# Side-chain preferences of a minibinder for a YbjN domain-containing protein

The target is a YbjN domain-containing protein from a Myxococcales bacterium: MNILSLAAQAASMKGWPSQQQPSGELRVEVVTVPGRTQLVTISMAYDGDREPAAFIWSKAAEVNAKNDPWGLLRLNMQLTYGRVAVKGNDVIVLHAMLDRSSDITEVTKALYWVAKAADDLERDTYGAYADVL

The starting design is a helical minibinder of 67 residues: SVIKEELKELKRIKHRRLLKASDSEEFDKIYAEMDKLKRILRELESGSSTASEAELRAIIARYEADV

Here is the predicted structure of the unmutated complex.
């Protein structure tokens, strides 16, 4: 069972809506706290040894002059699952997992903590009103 | 309040559209609209001008009309 299947199973077990895309990506609406959700995307790729790996990621904010890059780097030391990165004009939280060695517990944790970190960073960046978005 | 309820509904619509968007251009467009909305919300929290609130309401109306 590959990571996309494990992620869909994890979402089903947690009651998190999910949708597989024609591109092959899986999108999951993770419940971070009661009344709050965060969209997480799982994309398949290959690592440096050409083994299948998943990138589990969520957008937290847009890149702008008010970001604190050193603060974001320090945040990375607090994260077990996920790391803050920049993808184009987006600040994201990204976690990579090897397909063949993953299990549903680890996938479930990655989905949740990537979502939680991105959601928290969004709140820190945009304030209380962004909380509803 | 009225704005808070409108934002809750917009959040639901956004998540539904993002979850189901099958075109990467549509996905990116939805997020770009959300970025603009978030910037306006940030300005409102900081006590910024009423122009930001008017922009927010116009964006919400457009977004709701797209549903």
């Amino acid at each position: 069972m590959n990571i996309l299947s494990l992620a869909a199973q994890a979402a089903s077990m947690k009651g998190w809506p999910s949708q597989q895309q024609p591109s092959g990506e899986l999108r999951v609406e993770v419940v971070t706290v009661p009344g709050r959700t965060q969209l997480v995307t799982i994309s398949m790729a290959y690592d440096g040894d050409r083994e299948p790996a998943a990138f589990i990621w969520s957008k937290a904010a847009e890149v702008n002059a008010k970001n604190d890059p050193w603060g974001l780097l320090r945040l990375n030391m607090q994260l077990t699952y996920g790391r803050v990165a920049v993808k184009g004009n987006d600040v994201i939280v990204l976690h990579a997992m090897l397909d063949r060695s993953s299990d549903i517990t680890e996938v479930t944790k990655a989905l949740y903590w990537v979502a939680k970190a991105a959601d928290d960073l969004e709140r820190d960046t945009y304030g209380a009103y962004a909380d509803v978005l | 309040s009225v704005i808070k309820e409108e934002l809750k509904e917009l959040k639901r619509i956004k998540h539904r559209r993002l979850l189901k968007a099958s075109d990467s251009e549509e996905f990116d467009k939805i997020y770009a609209e959300m970025d603009k909305l978030k910037r306006i919300l940030r300005e409102l929290e900081s006590g910024s001008s009423t122009a930001s609130e008017a922009e927010l309401r116009a964006i919400i109306a457009r977004y709701e009309a797209d549903v």

The site spans several elements of the target. Its strands contribute Ser18, Gln19, Gln21, Arg27, Val28, Glu29, Arg36, Thr37, Leu39, Lys59 and Glu62; its helical part Glu122, Arg123, Tyr126, Gly127 and Ala130; and its loops Pro17, Pro22 and Leu133. All structures and binding outcomes here are predictions, with no measured affinities behind them.

Mutations are always in the binder, and each variant is built on and compared with the best design so far, the incumbent. The first incumbent is the starting design, which has no reliably modelled position on the target.

## The connecting loop and second helix

The first variant has aspartate in place of Ala21 and phenylalanine in place of Tyr31, and it ranks lower than the start. It adds a charge to the loop between the helices and removes a hydroxyl from the second helix. Neither design docks convincingly, so contacts cannot explain the difference.

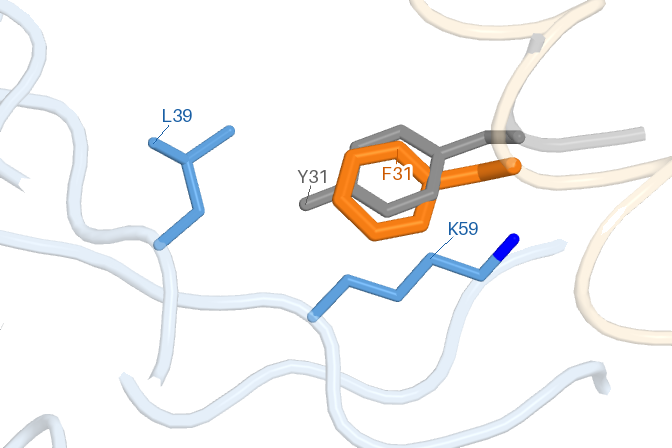
Phenylalanine in place of Tyr31 near target Leu39 and Lys59, with the old side chain gray, the new one orange and target residues blue. Only one of the repeated predictions is pictured each time, with dashes for its possible hydrogen bonds; the text follows the consensus of the predictions, so the two can differ.

Phenylalanine in place of Ala21, serine in place of Asp35, glutamine in place of Arg42 and arginine in place of Glu45 together score below the start. The loop gains a ring and the second helix has its charges rearranged, but the binder's placement remains uncertain.

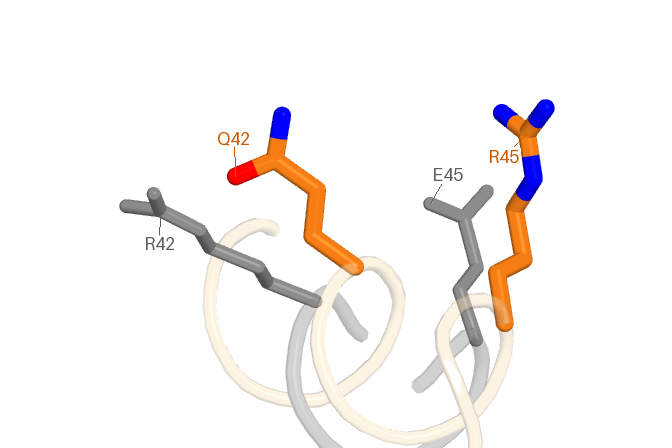
Arginine in place of Glu45 and glutamine in place of Arg42, with the old binder laid onto the new pose and no target residue close enough to draw.

With glutamate in place of Phe27 and aspartate in place of Glu45, the design is predicted to bind worse. The second helix loses a hydrophobic ring and has an acid shortened, again with no dependable interface to interpret.

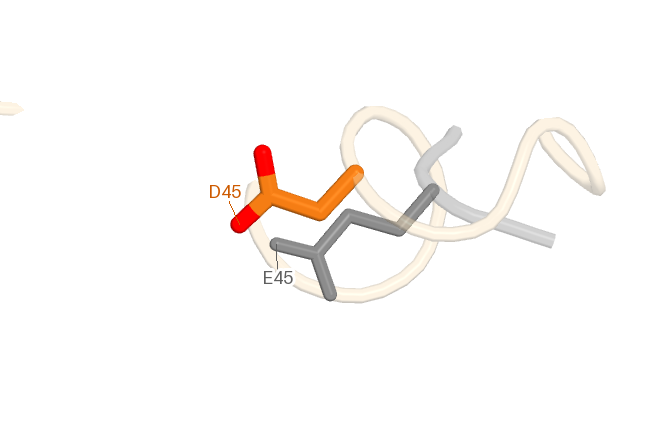
Aspartate in place of Glu45, with the old binder superposed on the new pose and no target residue within drawing range.

A variant with valine in place of Lys20, glutamate in place of Ala21, serine in place of Tyr31 and glutamine in place of Glu43 ranks higher and becomes the incumbent. A credible complex now appears. Val20, ending the first helix, grazes target Gln19, Gln21 and Arg27, and Glu21 makes a backbone hydrogen bond to that arginine. Ser31 hydrogen-bonds to target Lys59, while Gln43 has no lasting partner. Removing a lysine near Arg27 and a bulky ring near Lys59 may ease the approach, although no mutation can be credited alone.

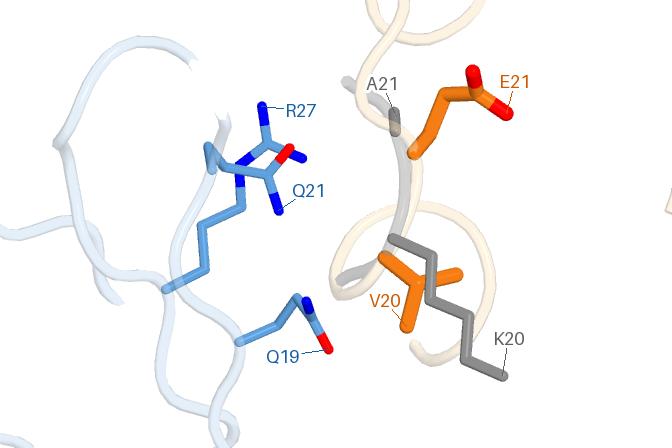
Glutamate in place of Ala21 and valine in place of Lys20, beside target Gln19, Gln21 and Arg27.

## Contacts along the target's strands and helix

Leucine in place of Phe27, combined with lysine in place of Arg42, is predicted to be severely damaging. In the incumbent, Phe27 rests against target Arg27 and Leu39, and Arg42 against target Tyr126; the variant has no trustworthy pose. Both replacements give up a flat group, an aromatic ring or a guanidinium, which may matter for packing.

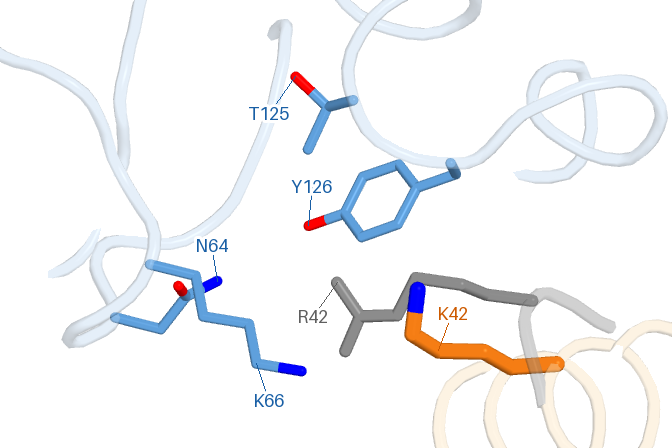
Lysine in place of Arg42, with target Asn64, Lys66, Thr125 and Tyr126.

The next variant has alanine in place of Ile3, glutamine in place of Leu18, alanine in place of Val20 and glutamine in place of Glu21, and scores far below the incumbent. Its docking is unresolved. Leu18 and Glu21 had made backbone hydrogen bonds to target Arg27, Val20 had only glancing contacts, and Ile3 had no steady ones. Backbone bonds need no particular side chain, so the loss may instead reflect a less hydrophobic first helix or the missing acid near the arginine.

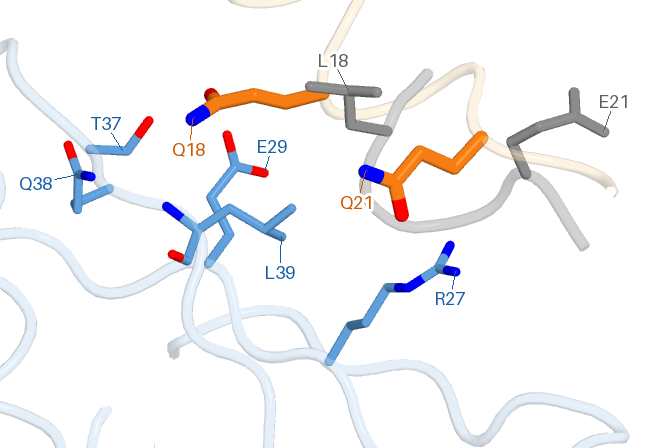
Glutamine in place of both Glu21 and Leu18, laid onto the earlier pose, with target Arg27, Glu29, Thr37, Gln38 and Leu39.

Methionine in place of His15, glutamate in place of Ser22, threonine in place of Ser48 and asparagine in place of Val67 give a design that ranks much lower. It cannot be placed with confidence. Previously, His15 in the first helix hydrogen-bonded to target Thr37 and Ser22 in the loop lay against target Pro22, whereas Ser48 and Val67 had no regular partners.

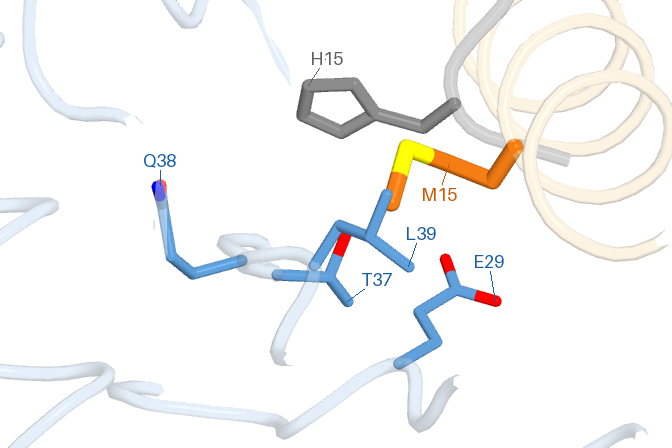
Methionine in place of His15, near target Glu29, Thr37, Gln38 and Leu39.

Taken on their own, methionine in place of His15 and threonine in place of Ser48 are predicted to be advantageous, and both are carried forward. Met15 exchanges the hydrogen bond to target Thr37 for packing against target Glu29, Gln38 and Leu39, a surface that a flexible, nonpolar chain may fit well. Thr48 makes no steady contact, so methionine is the likelier contributor.

The binder also shifts. Its Lys36 and Glu55 reach target Leu133, and its Gln43 bonds to the backbone of target Tyr129. Meanwhile, its Lys11 loses a salt bridge to target Glu122, and its Leu19 leaves target Leu39. By comparison, the preceding variant's setback points to Glu22, Asn67 or both.

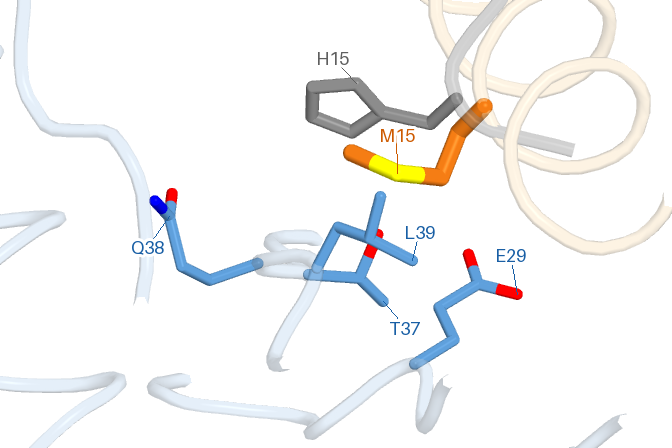
Methionine in place of His15 in the two-mutation variant, with target Glu29, Thr37, Gln38 and Leu39.

With tyrosine in place of Arg42 and alanine in place of Ser46, both in the second helix, the design is predicted to bind far better and becomes the incumbent. Arg42 had packed against target Arg123, Tyr126 and Gly127, but held its positive charge close to target Arg36 and Arg123. Tyr42 hydrogen-bonds to target Arg36 and Glu122 and lies along Glu122, Arg123 and Tyr126. A neutral ring with a hydroxyl plausibly preserves packing while relieving repulsion.

Ala46 may help too: it favors helix and brushes target Ala130, where serine had no steady contact. Binder Thr48 now bonds to the backbone of Ala130. Binder Lys11 is no longer near the like charge of target Arg36, while binder Lys36 and Arg39 lose their packing on target Leu133 and Tyr129, respectively.

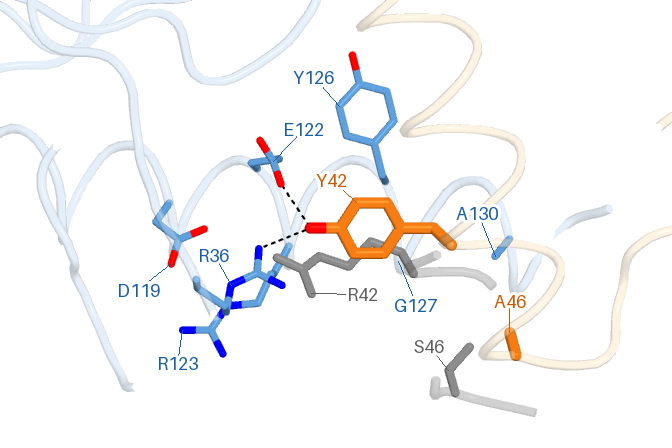
Tyrosine in place of Arg42 and alanine in place of Ser46, among target Arg36, Asp119, Glu122, Arg123, Tyr126, Gly127 and Ala130.

## The rim and outlying positions

Glutamate in place of Ser22 and serine in place of Ala32 score below the incumbent. Residue 22 touches target Pro22 either way, and residue 32 has no steady partner, so the contacts leave the decline unexplained. Serine's weaker preference for helix is one possible cause.

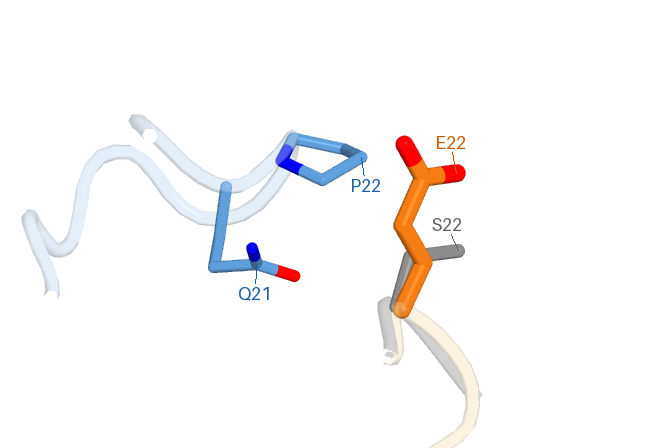
Glutamate in place of Ser22, beside target Gln21 and Pro22.

Glutamine in place of Glu6 and leucine in place of Ala51 are predicted to be tolerated, leaving the rank about level and the incumbent in place. Neither position, one early in the first helix and one in a later loop, engages the target consistently before or after mutation.

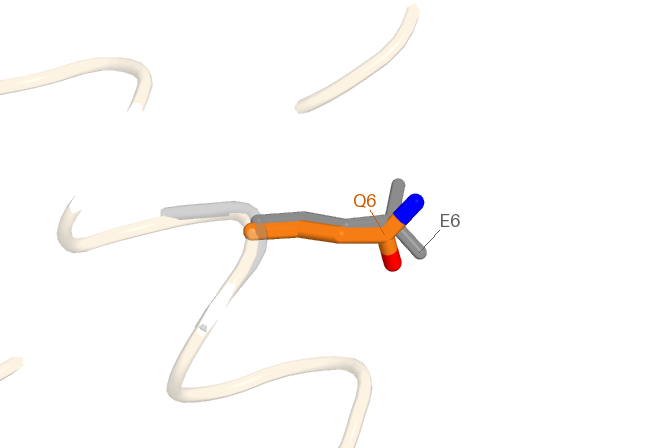
Glutamine in place of Glu6, with no target residue near enough to show.

## The end of the first helix and the face of the second

A variant with methionine in place of Leu18, tyrosine in place of Leu19, leucine in place of Phe27 and lysine in place of Gln43 ranks far lower. No reliable pose remains. In the incumbent, Leu18 packs against target Leu39 and makes a backbone bond to target Arg27. Leu19 nestles among target Pro17, Ser18, Gln19, Arg27 and Val28, with a backbone bond to Gln21. Phe27 covers target Arg27 and Leu39, and Gln43 meets target Leu133. Reshaping so much packing at once probably spoils the fit. Both variants containing Leu27 lose their pose, although neither isolates it.

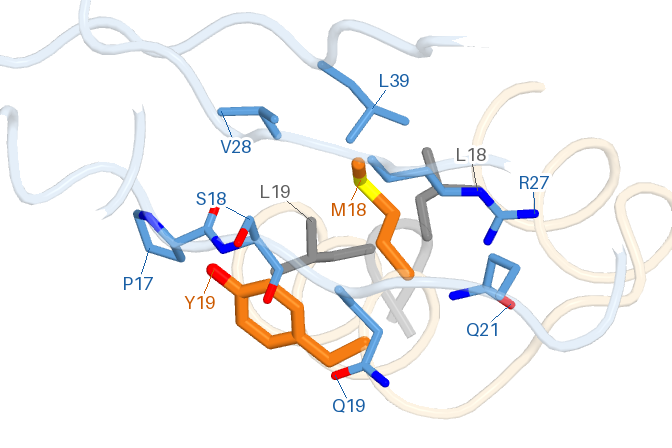
Tyrosine in place of Leu19 and methionine in place of Leu18, laid onto the earlier pose, with target Pro17, Ser18, Gln19, Gln21, Arg27, Val28 and Leu39.

Phenylalanine in place of Leu19, leucine in place of Val20, tyrosine in place of Ser22 and phenylalanine in place of Arg39 are together predicted to bind much worse. Phe19 keeps leucine's packing partners and adds target Leu39, and its backbone bond moves from target Gln21 to Arg27. Leu20 still touches target Gln19, while Tyr22 hydrogen-bonds to that residue and packs on target Gln21 and Pro22. However, binder Met15 loses its packing on target Glu29 and Leu39. Phe39 lies against target Tyr126 and Tyr129 but cannot keep arginine's salt bridge to target Glu62. The added contacts apparently do not make up for these losses.

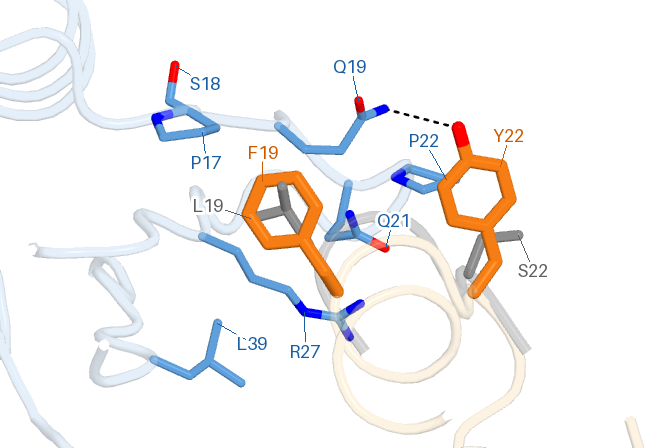
Phenylalanine in place of Leu19 and tyrosine in place of Ser22, with target Pro17, Ser18, Gln19, Gln21, Pro22, Arg27 and Leu39.

The design also ranks lower with threonine in place of Ser22 and asparagine in place of Arg39. Thr22 retains the contact with target Pro22, and Asn39 the one with target Tyr126. The evident loss is the salt bridge to target Glu62, which makes the missing positive charge the likeliest cause.

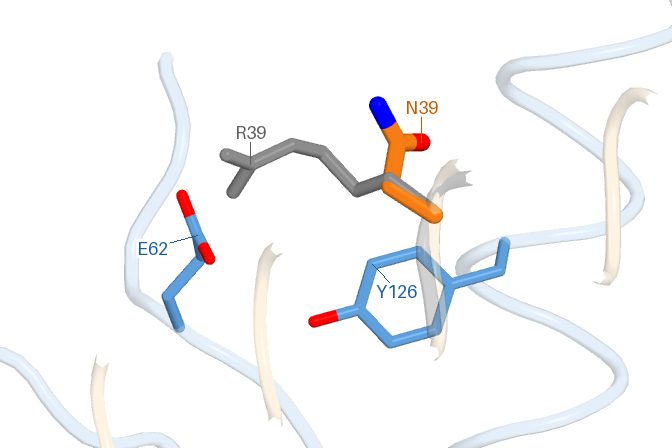
Asparagine in place of Arg39, near target Glu62 and Tyr126.

Lysine in place of Met15, threonine in place of Val20, methionine in place of Arg39 and asparagine in place of Tyr42 score far below the incumbent. Lys15 keeps target Glu29 and gains hydrogen bonds to target Thr37, but leaves target Leu39. Thr20 only skims the strands where valine packed on target Gln19. Met39 touches target Tyr126 and Tyr129 without pairing with Glu62. The shorter Asn42 still bonds to target Glu122 and touches Arg123 and Tyr126, but loses the bond to Arg36 and the packing on Glu122. The large decline may be the sum of these changes.

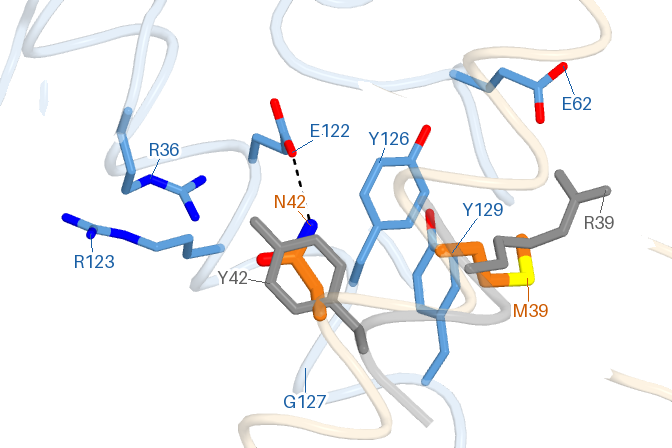
Asparagine in place of Tyr42 and methionine in place of Arg39, with target Arg36, Glu62, Glu122, Arg123, Tyr126, Gly127 and Tyr129.

Isoleucine in place of Ser22, aspartate in place of Ser31, phenylalanine in place of Arg39 and valine in place of Gln43 are predicted to be highly damaging as a set. The binder's position becomes uncertain. The original residues had touched target Pro22, hydrogen-bonded to Lys59, paired with Glu62 beside Tyr126, and packed on Leu133, respectively. Removing the arginine while adding an acid may be unfavorable near Glu62, but the effects cannot be separated.

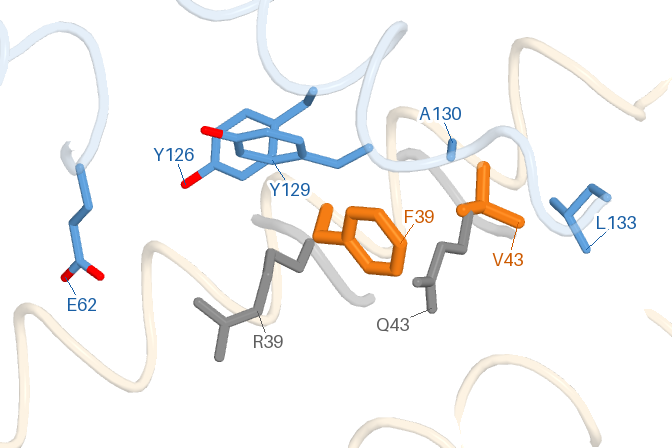
Phenylalanine in place of Arg39 and valine in place of Gln43, with target Glu62, Tyr126, Tyr129, Ala130 and Leu133.

## What the target asks of a binder

The best design overall carries Met15, Val20, Glu21, Ser31, Tyr42, Gln43, Ala46 and Thr48. It ranks far above the start and has a confidently modelled interface: SVIKEELKELKRIKMRRLLVESDSEEFDKISAEMDKLKRILYQLEAGTSTASEAELRAIIARYEADV

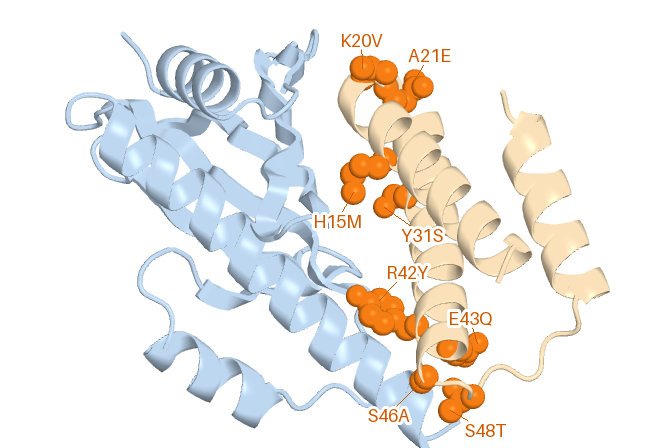
The final complex, with the target pale blue, the binder pale orange and the side chains that differ from the start as orange spheres.

Along the target's strands, the predictions favor nonpolar packing. Binder Met15, Leu18 and Phe27 gather around target Leu39, while binder Leu19 and Val20 lie against target Gln19. Backbone hydrogen bonds from binder residues 18, 19 and 21 secure this patch, binder Arg16 pairs with target Glu29, and a small serine at 22 suffices beside target Pro22.

Along the binder's second helix, they favor matched polar groups: serine at 31 and aspartate at 35 for target Lys59, lysine at 38 for target Glu122, and arginine at 39 for target Glu62. Position 42 is best served, among the residues tried, by tyrosine, which both packs and hydrogen-bonds. Binder Gln43 and Thr48 extend the interface to target Leu133 and Ala130.

The predictions argue against positive charge near target Arg36 and Arg123, loss of the charge at binder position 39, loss of the ring at 27, and added bulk at 19 and 22. Because every variant combines mutations, these preferences are inferences from groups of changes.